# Mutations in a minibinder against a gammaproteobacterial transcriptional regulator

The target was a transcriptional regulator from Gammaproteobacteria, possibly a single domain of it.

Target sequence: MKRPVHLPLYHEFLELFDNYEIQNWEAKQFWEKLNINQIYRNDKTKRLMYSGLKVLIRFQYLEVNHETSRKNVFSYTETPRMNELRNRTKKQKLEEIFSKKKTEFLDQIKDKENNIEFLESLLSDDKTLEKYFINHKETMENDIKNIKSNIKLMDDIMNK

Starting binder sequence: MSIYERAHAGSEELAEVAKEKNVTDKEEFARYAHELMKKHGAPGISSRTILFAFNMYLDGLKE

A model of the two together, with the target as the first chain:
Amino acid sequence: MKRPVHLPLYHEFLELFDNYEIQNWEAKQFWEKLNINQIYRNDKTKRLMYSGLKVLIRFQYLEVNHETSRKNVFSYTETPRMNELRNRTKKQKLEEIFSKKKTEFLDQIKDKENNIEFLESLLSDDKTLEKYFINHKETMENDIKNIKSNIKLMDDIMNK
Amino acid sequence: MSIYERAHAGSEELAEVAKEKNVTDKEEFARYAHELMKKHGAPGISSRTILFAFNMYLDGLKE
């Protein structure tokens, strides 16, 4: 049975490729740039990195540049196939950021609407209280308006 | 074992189980990925990482 294929440090390599173009890198540059917790920067994890580099070469995401390689020190350069791993365009990355921010904004709107409803319930009990609440209520209403404007801006950016 | 070693073990078993079960469906592969990565103490694998693992697994079948 043929050996199943897997990539050591999948997440760390994907994150690295999102942030860097790989041109004439040596293994030390991969090691320095992989987002590995400092307490685990040890020989075992480093061997996983080397194993991952072999897999990336095997499937032609990386190649060894023979013109810049030295004996015992390989020079790695990405291939056009690397773009398959970078399945996140700048637009897709922005969409993910905006989606998270939009959720946060909608939660803020809901909280402010709940607070406004609370103040309105107090006013239904005694309308003379309005003078104590009016500035706070207006502030929250303006905040909601501004948050909605930010949501619309994000939607407009993504539709262009 | 570090989180990196646990994730590696999970990805190894994922590839082995998927090949044993002759998995060709992305959603089925993803269910195994979540199950096996959690089993090995490395939960929270992203959909992007699963897709990458699935594509690598499919390429490995062509050999």

All structures and binding outcomes described here were computed rather than measured.

(1) The first design changed S to A at position 11 and E to W at position 63. Binder S11 had rested against target Y10, while binder E63 had touched target F59 and formed a salt bridge with target R58. With these mutations, predicted affinity fell sharply, and the starting design was kept. The binder could not be placed reliably, leaving the lost hydroxyl, the lost charge and the bulky indole as possible causes.

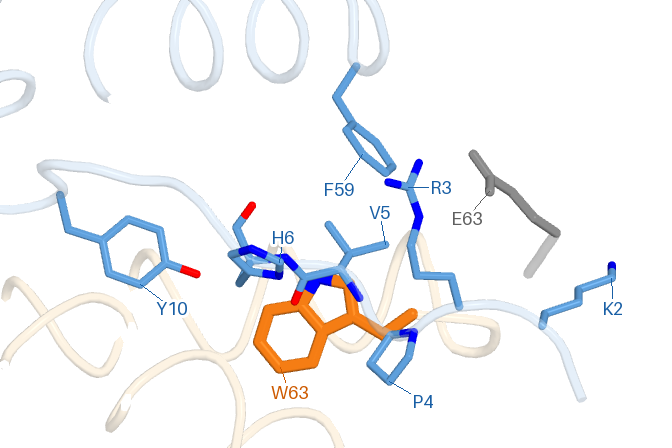
E to W at position 63, overlaid on the earlier pose, with the old side chain gray, the new one orange and target residues, including P4, V5 and F59, blue. Dashes in these pictures mark polar contacts in a single prediction; only those that persist from model to model count as bonds in the text.

(2) This design changed Y to V at position 4 and A to Q at position 15. Binder Y4 had packed against target L9, E12, I36 and Y40 and hydrogen-bonded to the backbone of target N37; binder A15 had touched target P4. The pair was predicted to underperform the starting design by a wide margin and was dropped. No dependable pose emerged. Valine lacks tyrosine's reach and hydroxyl, a plausible cause, although the glutamine may have contributed.

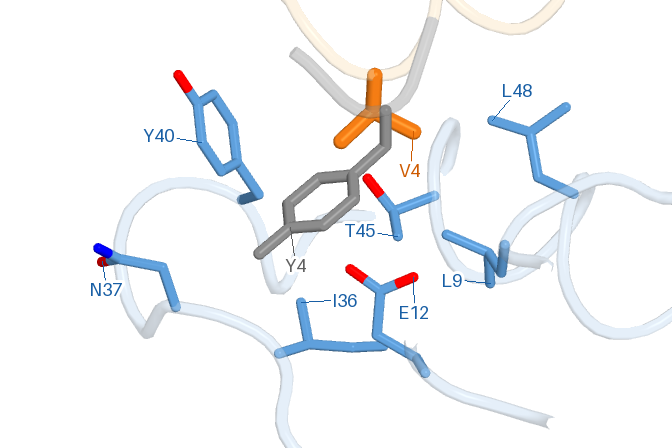
Y to V at position 4, with target L9, E12, I36, N37 and Y40.

(3) The mutations were E to I at position 12, F to H at position 52 and M to V at position 56. Binder E12 had contacted target H6, binder F52 had sat among target L7, Y10, L14, Y61 and L85, and binder M56 had met target V5, F59 and Y61. The predicted outcome was a large loss of affinity, and none was retained. The binding geometry was uncertain, but a polar histidine probably suited the hydrophobic pocket poorly.

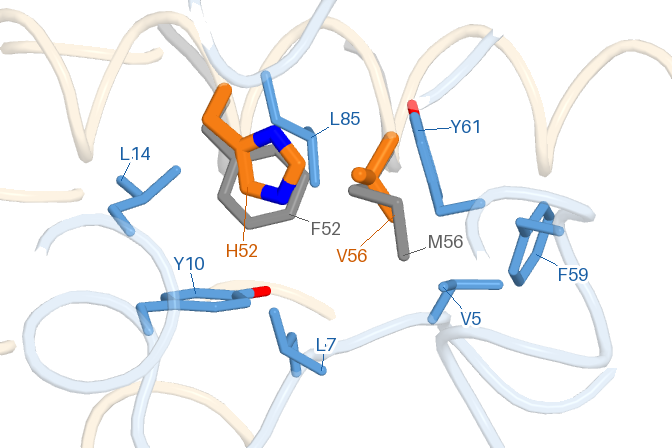
F to H at position 52 and M to V at position 56, overlaid on the earlier pose near target Y10, L14 and Y61.

(4) A single mutation, M to I at position 56, replaced the side chain lying against target V5, F59 and Y61. With it, predicted affinity rose, and this became the best design so far. Binder I56 kept target V5 and Y61 and exchanged target F59 for Y10. A branched, less flexible hydrocarbon may have fitted this largely aromatic surface better. Binder R48 also no longer lay near the like charge of target R88.

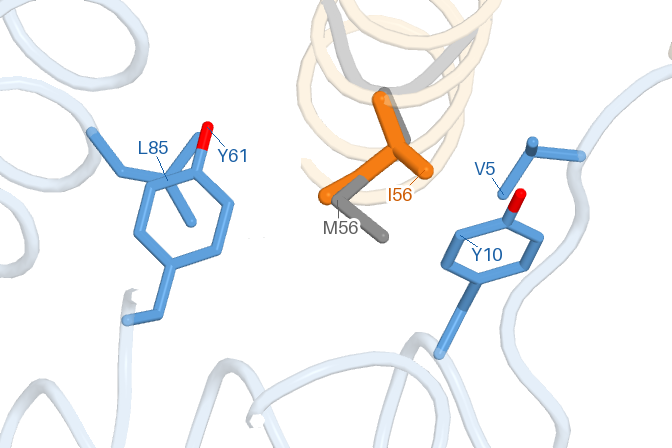
M to I at position 56, with the old binder overlaid on the new pose beside target V5, Y10, Y61 and L85.

(5) This design combined H to F at position 8 with A to V at position 53. Binder H8 had contacted target H6, P8 and L48, and binder A53 had faced target Y10. In the prediction it fell far short of the best design so far and was discarded. No reliable complex was obtained. Valine may have crowded target Y10, or position 8 may have needed histidine's smaller, polar ring.

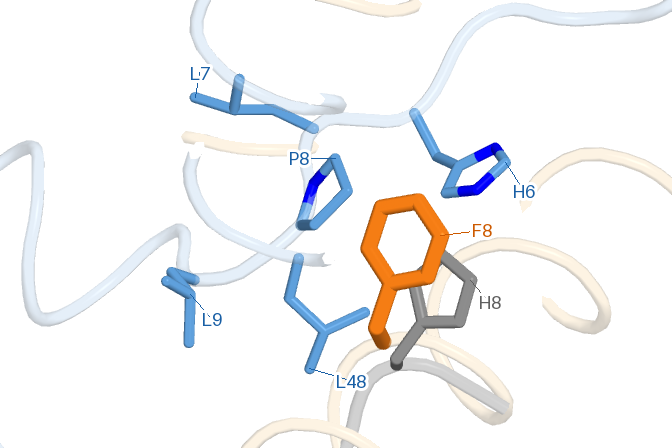
H to F at position 8, overlaid on the earlier pose near target H6, P8 and L48.

(6) The mutations were H to W at position 8, L to T at position 51 and D to R at position 59. Binder H8 had lain against target H6, P8 and L48, and binder L51 against target Q92. Binder D59 had touched target F59, hydrogen-bonded to target Y61 and paired with target R81. A large loss of affinity was predicted, and the set was dropped. The pose was unresolved, but arginine would be expected to repel target R81; the other mutations could also have mattered.

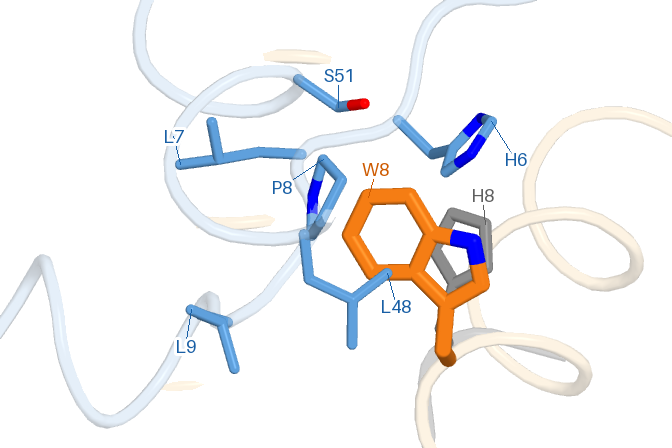
H to W at position 8, overlaid on the earlier pose near target H6, P8, L48 and S51.

(7) This design changed K to L at position 19 and L to I at position 51. Binder K19 had touched target P4 and hydrogen-bonded to the backbone of target K2; binder L51 had touched target Q92. With both mutations, modelled affinity increased, and both were carried forward. Binder L19 lay along target K2, R3 and P4, binder I51 added target T89, and the backbone of binder L61 gained a hydrogen bond to target K2. Broader packing at either site could explain the gain.

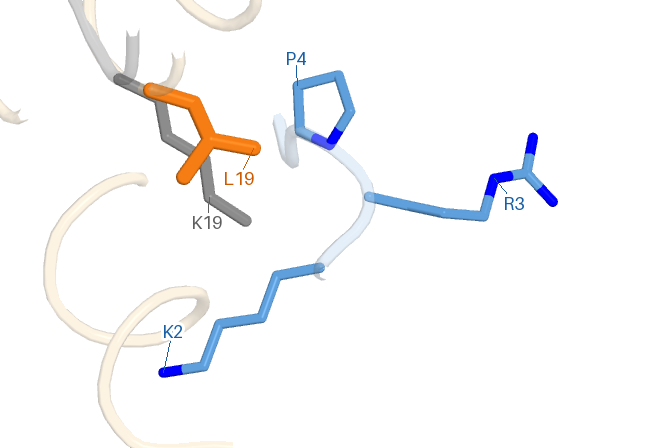
K to L at position 19, with target K2, R3 and P4.

(8) Next came S to T at position 11 and A to W at position 15, where the old residues had touched target Y10 and P4, respectively. The design was computed to be far weaker than the best so far and was not kept. Binder W15 packed against target P4, V5 and H6 and hydrogen-bonded to the V5 backbone. However, binder T11 lost target Y10, only grazing H6 and L7, and binder L19 lost target K2 and R3. The added bulk may have displaced existing contacts.

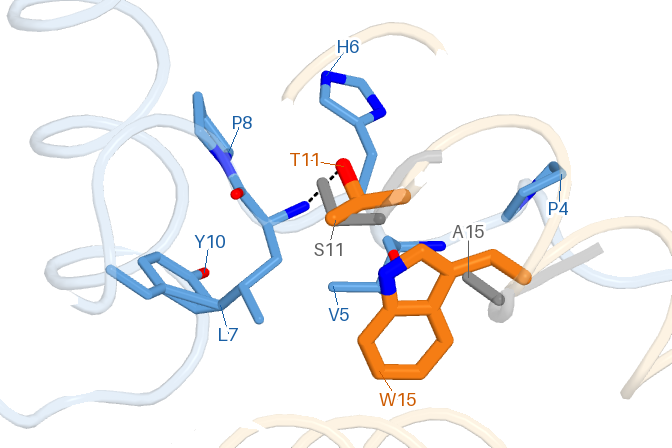
A to W at position 15 and S to T at position 11, with target P4, V5, H6, L7 and Y10.

(9) The mutation S to L at position 2 altered a loop residue next to target Y40. The predicted outcome was a steep drop in affinity, so serine stayed. Leucine still touched target Y40, but binder Y4 lost its packing against target N37, and binder R48 lost target Q92 and K93. The local contacts did not explain so large an effect.

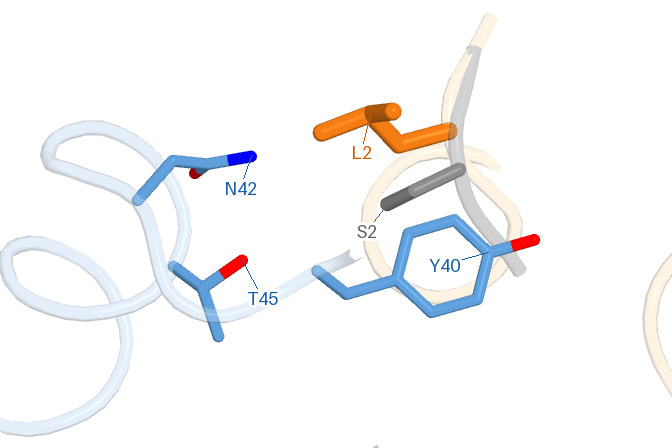
S to L at position 2, with target Y40, N42 and T45.

(10) This design changed E to Q at position 12, which had contacted target H6, and N to D at position 55, which had only brushed target L85 and R88. Predicted affinity stayed about where it was, and neither mutation was adopted. Binder Q12 kept target H6, and binder D55 formed a salt bridge with target R88. Losses elsewhere, including the hydrogen bond from binder D59 to target Y61, may have offset the gains.

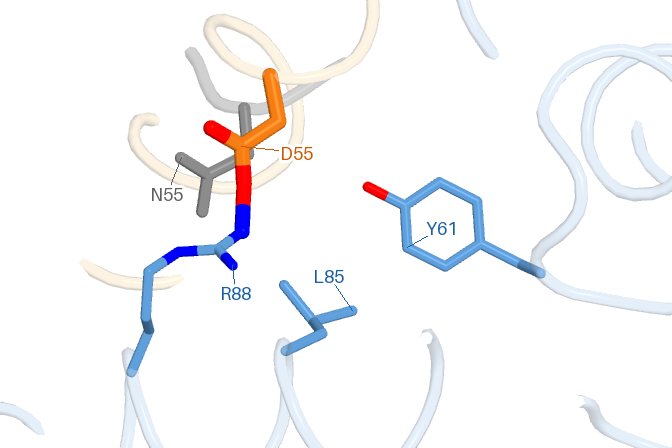
N to D at position 55, with target Y61, L85 and R88.

(11) The mutations were E to F at position 16 and F to D at position 52. Binder E16 had touched target P4, and binder F52 had nestled among target L7, Y10, L14 and L85. The pair trailed the best design so far by a large predicted margin and was dropped. No trustworthy pose was found. Burying a carboxylate among leucines was the likelier cause, though it was not tested alone.

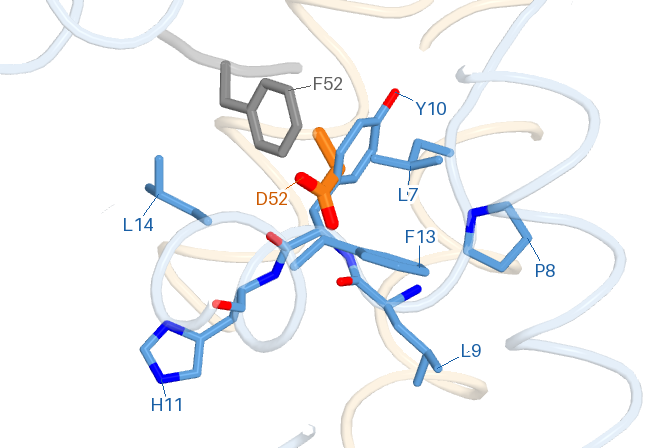
F to D at position 52, overlaid on the earlier pose near target L7, Y10 and L14.

(12) This design paired F to M at position 52, in the pocket around target Y10 and L14, with D to F at position 59, which had engaged target F59, Y61 and R81. The prediction was a large loss of affinity, and neither was kept. The binder's placement was uncertain. Methionine preserved hydrophobicity without the flat ring, while phenylalanine could make neither of aspartate's polar bonds; either change might have sufficed.

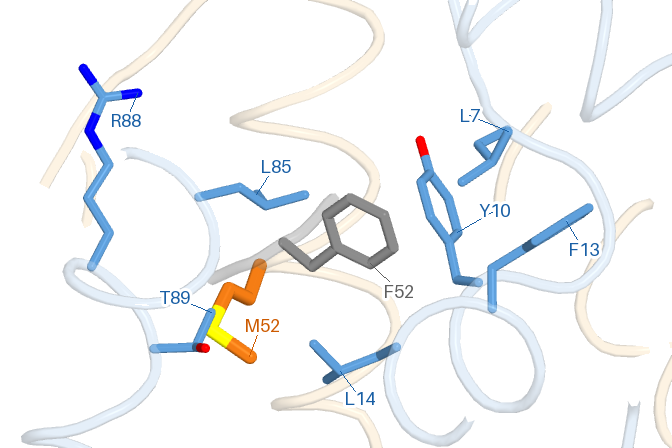
F to M at position 52, overlaid on the earlier pose near target L7, Y10, L14 and L85.

(13) The mutations were F to Y at position 52, N to E at position 55 and E to R at position 63. Binder F52 had filled the hydrophobic pocket, binder N55 had skimmed target L85 and R88, and binder E63 had engaged target R58 and F59. With these mutations, expected affinity fell steeply, and all were discarded. No dependable structure resulted. A buried hydroxyl at position 52 and repulsion from target R58 were both plausible causes.

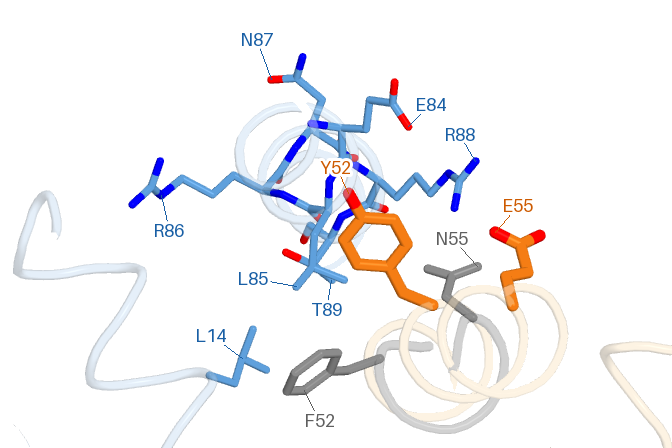
F to Y at position 52 and N to E at position 55, overlaid on the earlier pose near target L14, L85 and R88.

(14) This design changed A to G at position 15, beside target P4, and D to E at position 59, which had contacted target F59, Y61 and R81. It was predicted to perform far below the best design so far and was set aside. The complex could not be modelled with confidence. Glycine may have destabilized the binder's first helix, or the longer glutamate may have misplaced an otherwise suitable charge.

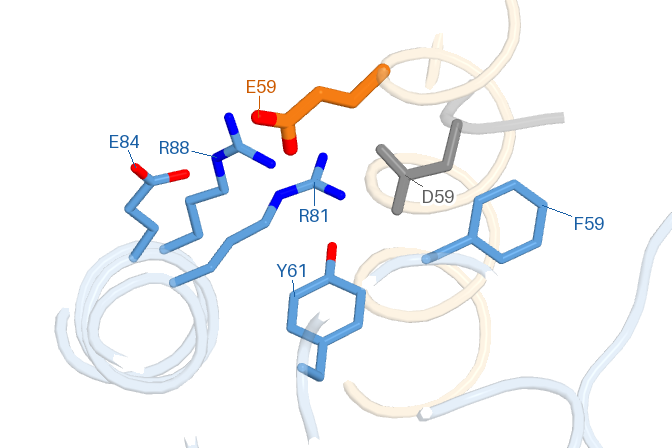
D to E at position 59, overlaid on the earlier pose near target F59, Y61, R81 and R88.

(15) The mutations were K to R at position 26, M to Y at position 37 and R to K at position 48. Binder K26 and M37 had made no consistent target contact; binder R48 had paired with target D18 and contacted target L14, Q92, K93 and E96. The predicted outcome was a gain of affinity, and all three were carried forward. Binder K48 kept the salt bridge and packed against target L14, T89 and K93, while binder S47 gained a hydrogen bond to target K93. Binder R26 and Y37 only grazed the target, which suggested, without establishing, that the lysine mattered most.

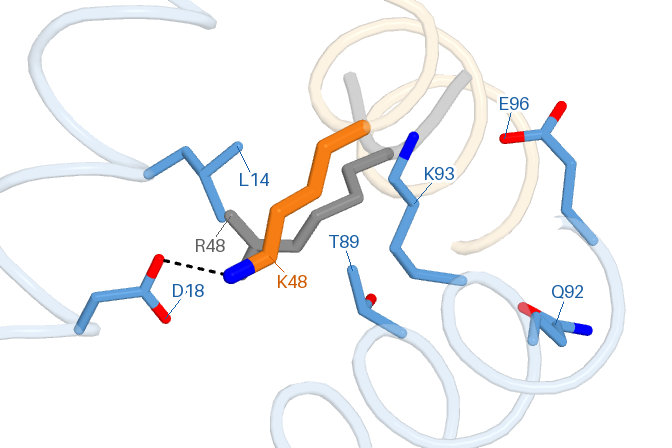
R to K at position 48, with target L14, D18, T89 and K93.

(16) This design changed I to L at position 56, which had packed against target L7, Y10, Y61 and L85, and E to T at position 63, which by then touched only target F59. With these mutations, predicted affinity was essentially unchanged, and neither was adopted. Binder L56 lost only target Y10, and binder T63 still met target F59, so the replacements probably filled much the same roles.

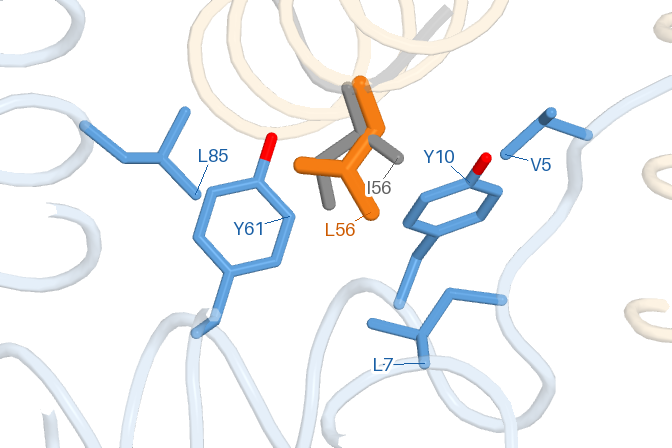
I to L at position 56, with target L7, Y10, Y61 and L85.

Design 15 was the best overall, with a confidently modelled interface and far better predicted binding than the start. It carried the new residues L19, R26, Y37, K48, I51 and I56.

Final binder sequence: MSIYERAHAGSEELAEVALEKNVTDREEFARYAHELYKKHGAPGISSKTIIFAFNIYLDGLKE

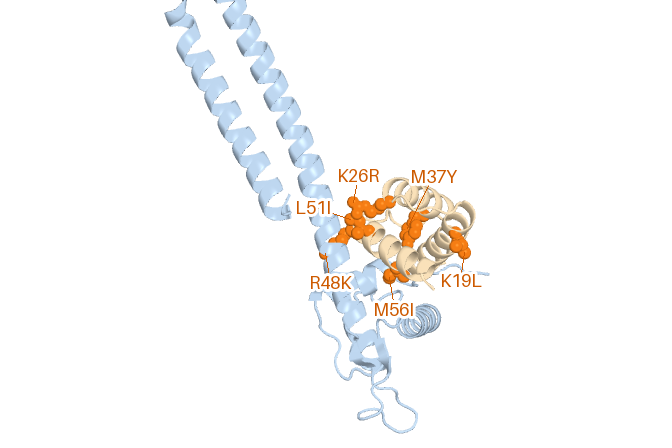
The final complex, with the target pale blue, the binder pale orange and side chains differing from the start as orange spheres.

The predictions favored a hydrophobic core on the binder's third helix: phenylalanine at position 52 against target L7, Y10, L14, F17 and L85, and isoleucine or leucine at position 56 against target Y61. Complementary charges flanked it, with lysine at position 48 facing target D18 and aspartate at position 59 facing target R81 and R88. Binder I51 added packing against target T89, Q92 and K93.

On the first helix, the favored residues were tyrosine at position 4 against target I36 and Y40, histidine at position 8 beside target H6, and leucine at position 19 along the target's N-terminal loop. Binder S11, A15 and A53 stayed small where they approached target Y10 and P4.

The predictions disfavored leucine at position 2, as well as designs that enlarged those small residues or replaced binder Y4, H8, F52 or D59, even conservatively. Only positions 2 and 56 were mutated alone, so the other preferences were inferred from combined mutations and modelled contacts.